Researcher: The target is a DUF3806 domain-containing protein from Thiomonas.

Target sequence: MRLFHLEPSDTQQLAQWLQQADALVLAQGGGDVLSGTLQDLPILQNLIAQHPAAPTPEQLHAVSAALGRVLLHEQAGSEWAIVQGVHQRGYAIRRMGTLHWVSPEGALRSHLHGGARLDLRQLFASLCERLNPPAMAA

Starting minibinder: SFAIKLIFEDGNTVTIPVDDNLQAVLEDDSYSDDEKLEAIKEFLVIDYGAEVDKKGVVYLDSKGDGKHKVVRIELLKQ

Modelled complex:
Amino acid sequence: MRLFHLEPSDTQQLAQWLQQADALVLAQGGGDVLSGTLQDLPILQNLIAQHPAAPTPEQLHAVSAALGRVLLHEQAGSEWAIVQGVHQRGYAIRRMGTLHWVSPEGALRSHLHGGARLDLRQLFASLCERLNPPAMAA
Amino acid sequence: SFAIKLIFEDGNTVTIPVDDNLQAVLEDDSYSDDEKLEAIKEFLVIDYGAEVDKKGVVYLDSKGDGKHKVVRIELLKQ
């Protein structure tokens, strides 16, 4: 698998998914607004909790893009990238200057498919660890 | 259509439906078994956040309690 920079259509797709996330939060009516910071995690948690069995593809994409935005804010030197295999393509957050990357959508999908109650703070912490794995002393 | 059953070392299992891209690969007899296995691993890594080590062993965090080793992958027709 290889990492590539976003093309303009990828940037536009992520922007559309972020707009969808803002709209979904606004539709909840609680006065919450996504800021792109850690404060978003409980808001996103509540958004997914409204569909505990099966979030729609739209919700999954929106929450994934919003979660990626929080990762970018909290992880200096990270960026969006395209991860590409022979048959598969996805959006990733990568740590620049390393081979470390995570898929916010993939992590969310795995968490929700496993049937466990979603804990977005725990999921976020695991993504940060994958971007910044502890060094193994020789 | 196909689904992928993952068997973890603790005996737990998860069944994952494949997407259209992986379905097309699995249906196409021009791909070898090894090529299909690599496509399955690629799908798990990109679409489910799995990790694959140097020996080709798959790890997945499906419960939010950390990644777990997959010891067997079964292909199911549904």
């Amino acid at each position: 698998m290889r990492l590539f920079h976003l093309e303009p259509s990828d940037t536009q797709q992520l922007a559309q998914w972020l707009q969808q996330a803002d709209a979904l939060v606004l539709a909840q009516g609680g006065g919450d607004v996504l800021s792109g910071t850690l404060q978003d995690l409980p808001i996103l948690q509540n958004l997914i909790a409204q569909h505990p069995a099966a979030p729609t593809p739209e919700q999954l994409h929106a929450v994934s893009a919003a979660l990626g935005r929080v990762l970018l804010h909290e992880q200096a030197g990270s960026e969006w990238a395209i991860v590409q295999g022979v048959h598969q393509r996805g959006y990733a957050i990568r740590r620049m200057g390393t081979l470390h990357w995570v898929s916010p959508e993939g992590a969310l999908r795995s968490h929700l498919h496993g049937g466990a109650r979603l804990d977005l703070r725990q999921l976020f912490a695991s993504l940060c660890e994958r971007l910044n794995p502890p060094a193994m002393a020789a | 259509s196909f689904a992928i059953k993952l068997i973890f070392e603790d005996g737990n299992t998860v069944t994952i439906p494949v997407d259209d891209n992986l379905q097309a690969v699995l249906e196409d007899d021009s791909y070898s078994d090894d090529e299909k296995l690599e496509a399955i691993k690629e799908f798990l890594v990109i679409d489910y956040g799995a990790e694959v080590d140097k020996k080709g062993v798959v790890y997945l965090d499906s419960k939010g309690d950390g990644k777990h080793k997959v010891v067997r992958i079964e292909l199911l027709k549904q």

Modeller: All structures and binding outcomes here are computational estimates, not measurements.

Researcher: The first change is E42Y, in the binder's second helix. The glutamate lies against target M1, G85, V86 and Q88 and hydrogen-bonds to the backbone of V86, H87 and Q88. Does the variant retain, exceed or fall short of the starting design's binding?

Modeller: It is predicted to fall far short, and no reliable bound arrangement emerges. A carboxylate can accept several backbone hydrogen bonds at once, which a bulky tyrosine probably cannot reproduce in this target loop.

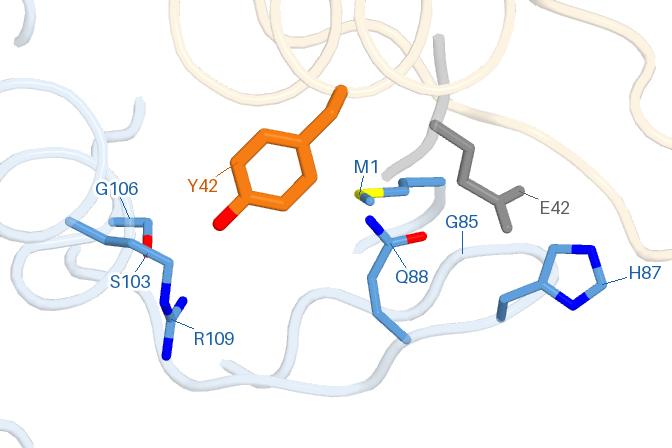
E42Y with target M1, G85, H87 and Q88, showing the old side chain in gray, the new in orange and target residues in blue. Here and below, any dashes link polar atoms that lie close in one sampled model; the description keeps to bonds found in a majority of the models.

Researcher: Binder S62, in a loop, only grazes target S110, H111 and G114. Is binding weaker or stronger with S62G?

Modeller: Much weaker, by prediction, and the binder's placement becomes uncertain. Such light contacts hardly explain that, though glycine may make the loop too flexible.

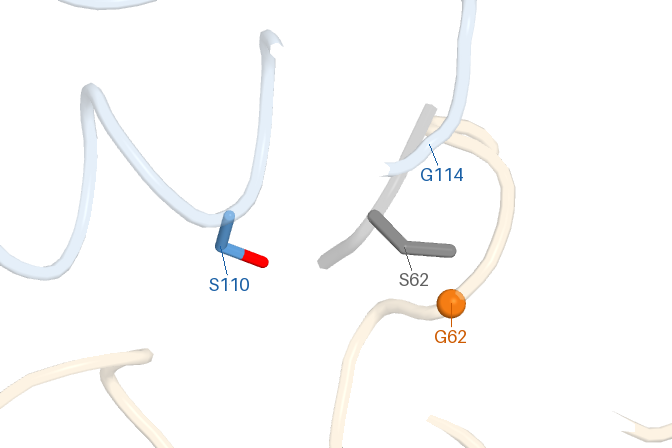
S62G with target S110 and G114.

Researcher: Next door, binder D61 hydrogen-bonds through its backbone to target S110. Does D61T disrupt association?

Modeller: Yes, predicted association weakens. Threonine keeps that bond, and binder N21 and A39 gain contacts with target H87, but binder G64 loses its backbone bond to target Q122. The aspartate may help shape its loop.

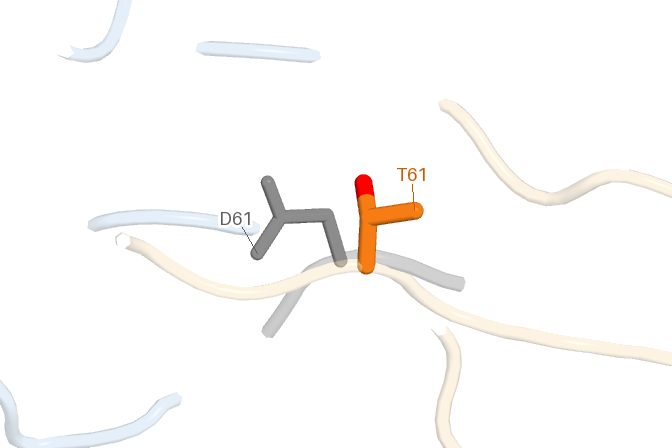
D61T, with no target residue near enough to be drawn.

Researcher: G64N replaces the loop glycine that bonds to target Q122. Does it match, exceed or fall short of the starting design?

Modeller: Its computed binding falls short. The asparagine rests against target H111 and bonds to its backbone, but the Q122 bond disappears, as does binder D19's bond to target Q88. Binder N21 and A39 reach target H87, while binder K67 approaches target R130, both positively charged. Glycine may permit a better loop position.

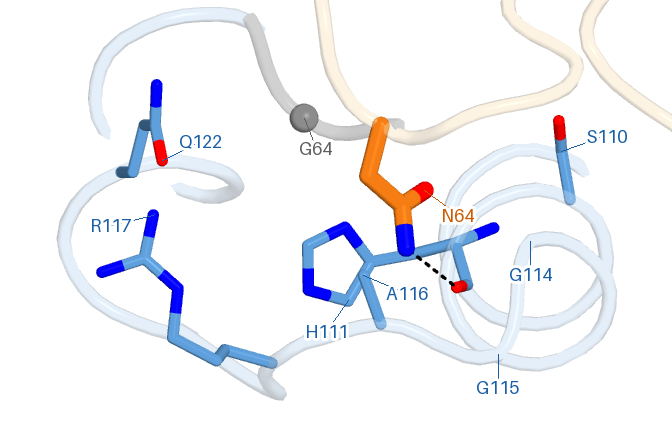
G64N with target residues including S110, H111 and Q122.

Researcher: T15, in the binder's second strand, makes a backbone hydrogen bond to target H113. Weaker or stronger with T15L?

Modeller: Neither, as predicted binding is about the same. Leucine keeps the bond, which presumably depends little on the side chain. The change is not carried forward.

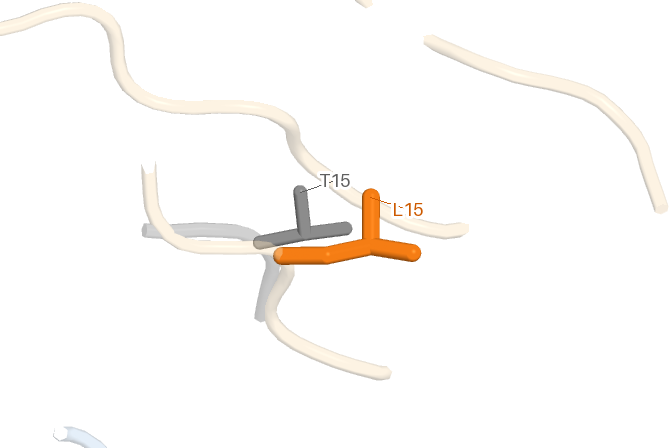
T15L, with no target residue close enough to show.

Researcher: The next step pairs E42Y with D61L, replacing the glutamate that holds target V86 to Q88 and the aspartate whose backbone bonds to target S110. Does that disrupt association?

Modeller: Yes, severely in the prediction, with no dependable bound structure. E42Y alone does similar damage, so the effect of D61L cannot be read here.

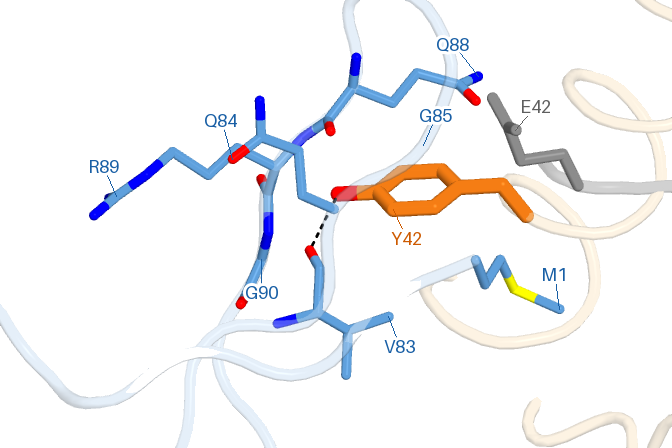
E42Y with target residues including M1, V83, G85 and Q88.

Researcher: Y48, in the binder's second helix, sits against target R109, S110 and H113. Does Y48T retain the starting design's binding, exceed it or fall short?

Modeller: It is expected to fall far short, and the binder cannot be placed with confidence. Threonine is probably too small to cover the surface the ring spans, and its branched side chain suits helices less well.

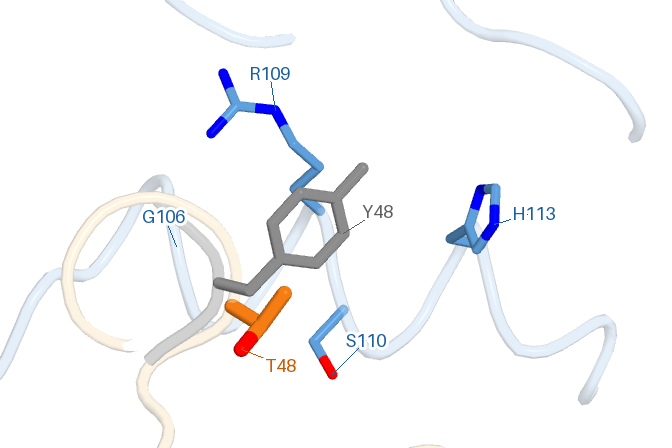
Y48T laid onto the earlier design's pose, with target G106, R109, S110 and H113.

Researcher: In the same helix, binder F43 leans on target Q88. Is binding weaker or stronger with F43Y?

Modeller: Stronger, as modelled, so this becomes the best design so far. Tyrosine still leans on Q88 and adds no hydrogen bond to the target, leaving the gain unexplained by contacts. Its hydroxyl may suit these polar surroundings.

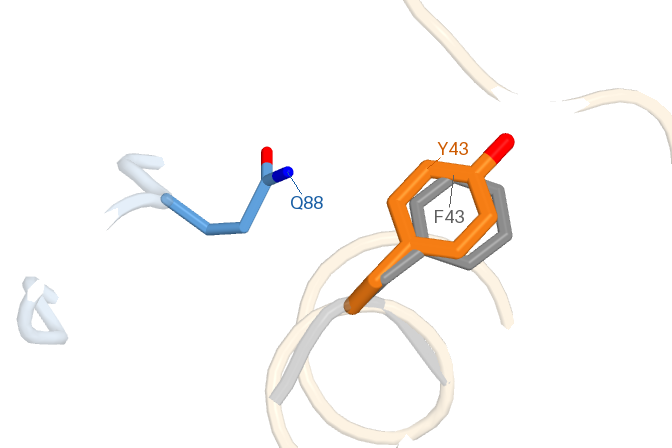
F43Y with target Q88.

Researcher: With Y43 carried forward, L60F and S62G come together in one binder loop. L60 brushes target S110, and S62 brushes target S110, H111 and G114. Do the changes disrupt association?

Modeller: Yes, it is predicted to weaken. F60 only skims target S110, and G62 target G114. Binder I16 gains contact with target H113, but binder G64 loses target Q122 and binder K67 nears target R130. A shifted loop could be responsible, though this step cannot separate the changes.

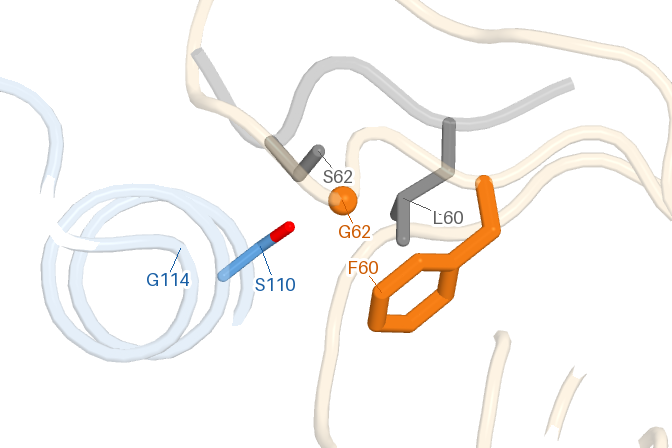
L60F and S62G with target S110 and G114.

Researcher: Now S62G comes alone on the Y43 design, removing that lightly touching serine. How does it compare with the best design so far?

Modeller: Its predicted binding falls far short. G62 grazes only target G114. Binder A39 meets target H87 and binder D47 forms a salt bridge with target R109, but binder D19 and G64 lose their bonds to target Q88 and Q122. Target R130 loses its packing with binder E51 and has binder K67 nearby. Serine seems to matter more for loop shape than for direct contact.

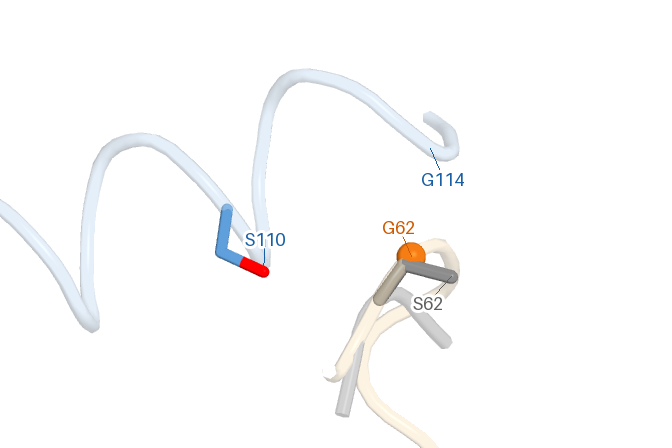
S62G in the Y43 design, with target S110 and G114.

Researcher: V25, in the binder's first helix, rests on target H87. Weaker or stronger with V25M?

Modeller: Far weaker, according to the prediction. Methionine still rests on H87, so the contacts do not explain the drop. The site may have room only for a compact side chain.

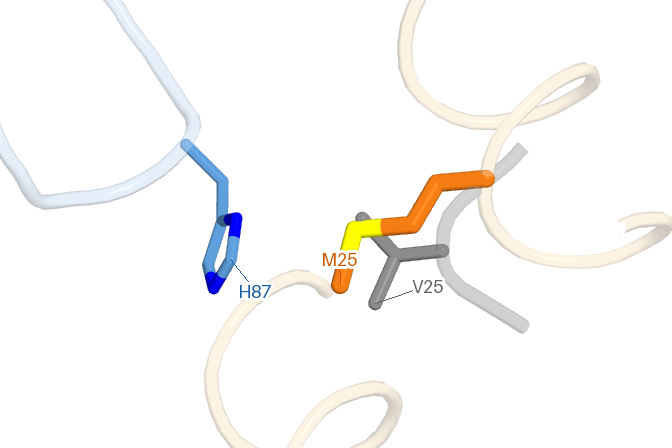
V25M with target H87.

Researcher: D19N alters a binder loop residue that hydrogen-bonds to target Q88, alongside S62G near target S110, H111 and G114. Does this pair disrupt association?

Modeller: Yes, computed association weakens. N19 keeps the bond and G62 skims target S110 and G114, but again binder G64 loses target Q122 and binder K67 approaches target R130. The loss is milder than with S62G alone, suggesting that D19N partly compensates. Neither change is kept from this step.

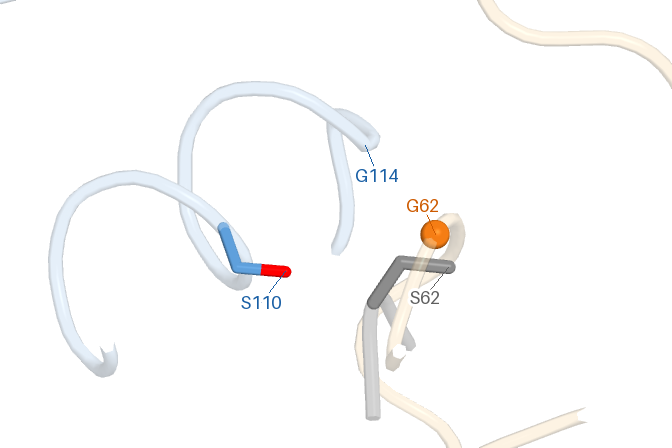
The S62G change of this pair, with target S110 and G114.

Researcher: D47, in the binder's second helix, bonds to target R109 through its backbone. Does D47Q retain, exceed or fall short of the binding of the best design so far?

Modeller: It is predicted to exceed it by a wide margin, and it is kept. Glutamine preserves that bond and adds hydrogen bonds to target Q88, R109 and the backbone of R89, although binder I46 loses its backbone bond to target S103. The longer amide can donate as well as accept hydrogen bonds, probably reaching partners that aspartate cannot.

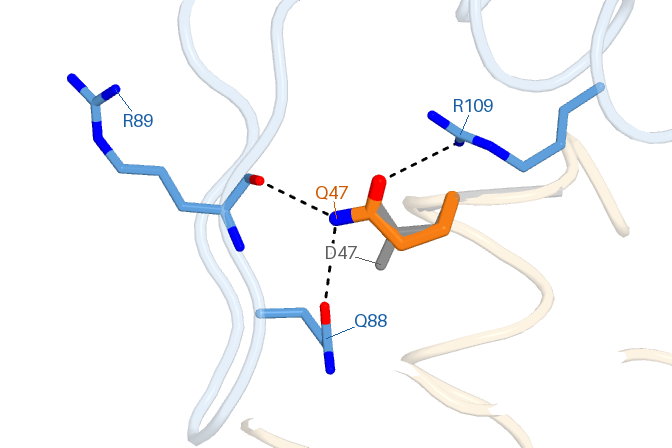
D47Q with target Q88, R89 and R109.

Researcher: On the design with Y43 and Q47 come V14L and D19N. Binder V14, in the second strand, scarcely reaches target H113, and binder D19 bonds to target Q88. Weaker or stronger?

Modeller: Stronger in the prediction, and both are carried forward. L14 now sits against H113, plausibly through its extra length, and N19 keeps the Q88 bond. Binder N21 bonds to target H87's backbone, while target S110 gains a backbone bond from binder Y48 and packing from binder L60. Neither change can take the credit alone.

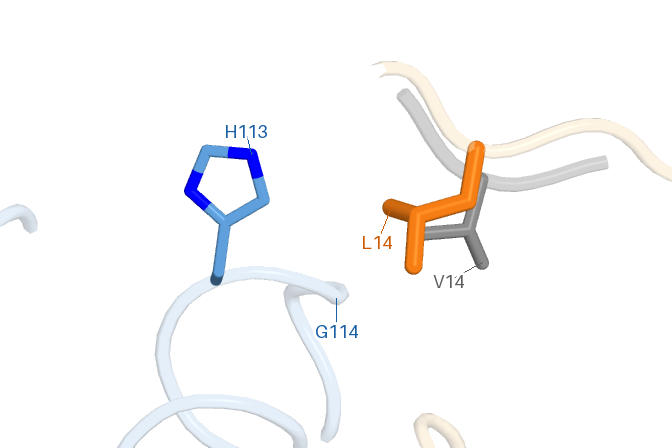
V14L with target H113 and G114.

Researcher: Next are I46T and S62N. Binder I46, in the second helix, nestles among target M1, V83, Q88 and R89, while binder S62 grazes target S110, H111, G114 and A116. Is association disrupted?

Modeller: Yes, modelled association weakens. T46 keeps its partners except R89, and N62 its light contacts except A116. Binder Q47 loses its bond to target Q88, and binder L60 its packing on target S110. A smaller, polar threonine may fill this partly hydrophobic patch poorly, but either change could be responsible.

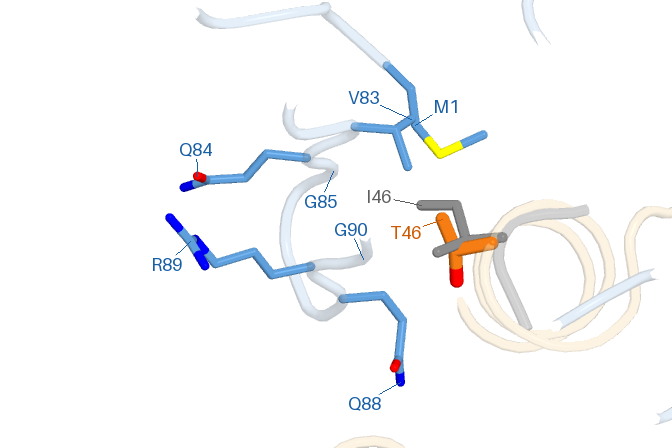
I46T with target residues including M1, V83, Q88 and R89.

Researcher: Binder G49, in a loop, makes a backbone bond to target R130. Does G49Y retain, exceed or fall short of the best design so far?

Modeller: It retains about the same predicted binding and is not kept. The ring lies against target W101, V102, S103, G106, A107 and L127, but the R130 bond goes, along with the recent gains of binder Y48 and L60 at target S110. Gains and losses appear to cancel.

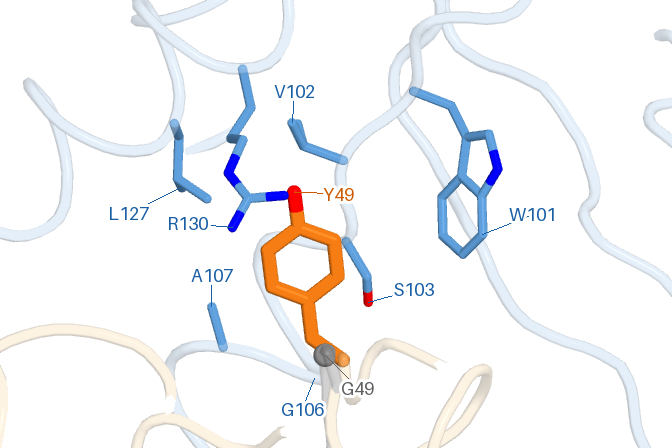
G49Y with target residues including W101, S103, L127 and R130.

Researcher: Which design is best overall?

Modeller: The one carrying V14L, D19N, F43Y and D47Q. It is predicted to bind far better than the start, with a confidently modelled interface.

Its sequence: SFAIKLIFEDGNTLTIPVNDNLQAVLEDDSYSDDEKLEAIKEYLVIQYGAEVDKKGVVYLDSKGDGKHKVVRIELLKQ

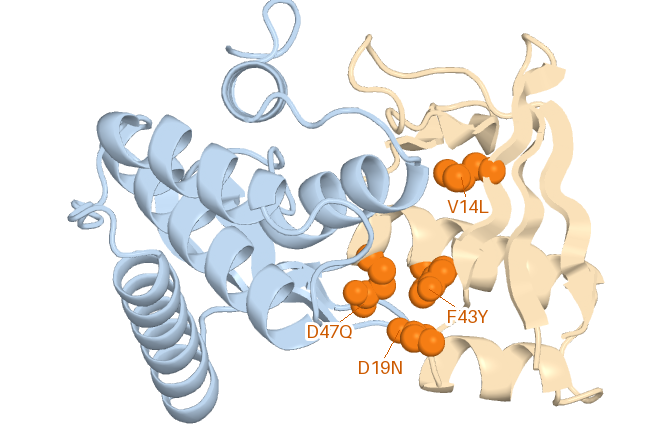
The final complex, with the target pale blue, the binder pale orange and the V14L, D19N, F43Y and D47Q side chains as orange spheres.

Researcher: What does this target want from a binder?

Modeller: The predictions favor a helix that engages target V83 to R89 with both hydrogen bonds and packing. On the binder, that means glutamate at 42 for the target loop's backbone, tyrosine at 43, glutamine at 47 and probably a hydrophobic residue such as isoleucine at 46. Compact binder V25 suits target H87. Target R109 to H113 favors a large ring at binder position 48, and binder L14 by target H113 is favored together with binder N19 by target Q88.

They also favor keeping binder D61, S62 and G64, apparently so that this loop reaches target Q122 and binder K67 stays clear of target R130. In the binder, they argue against tyrosine at 42, methionine at 25, threonine at 48 or 61, glycine at 62 and asparagine at 64. Leucine at 15 and tyrosine at 49 are tolerated, but bring no predicted gain.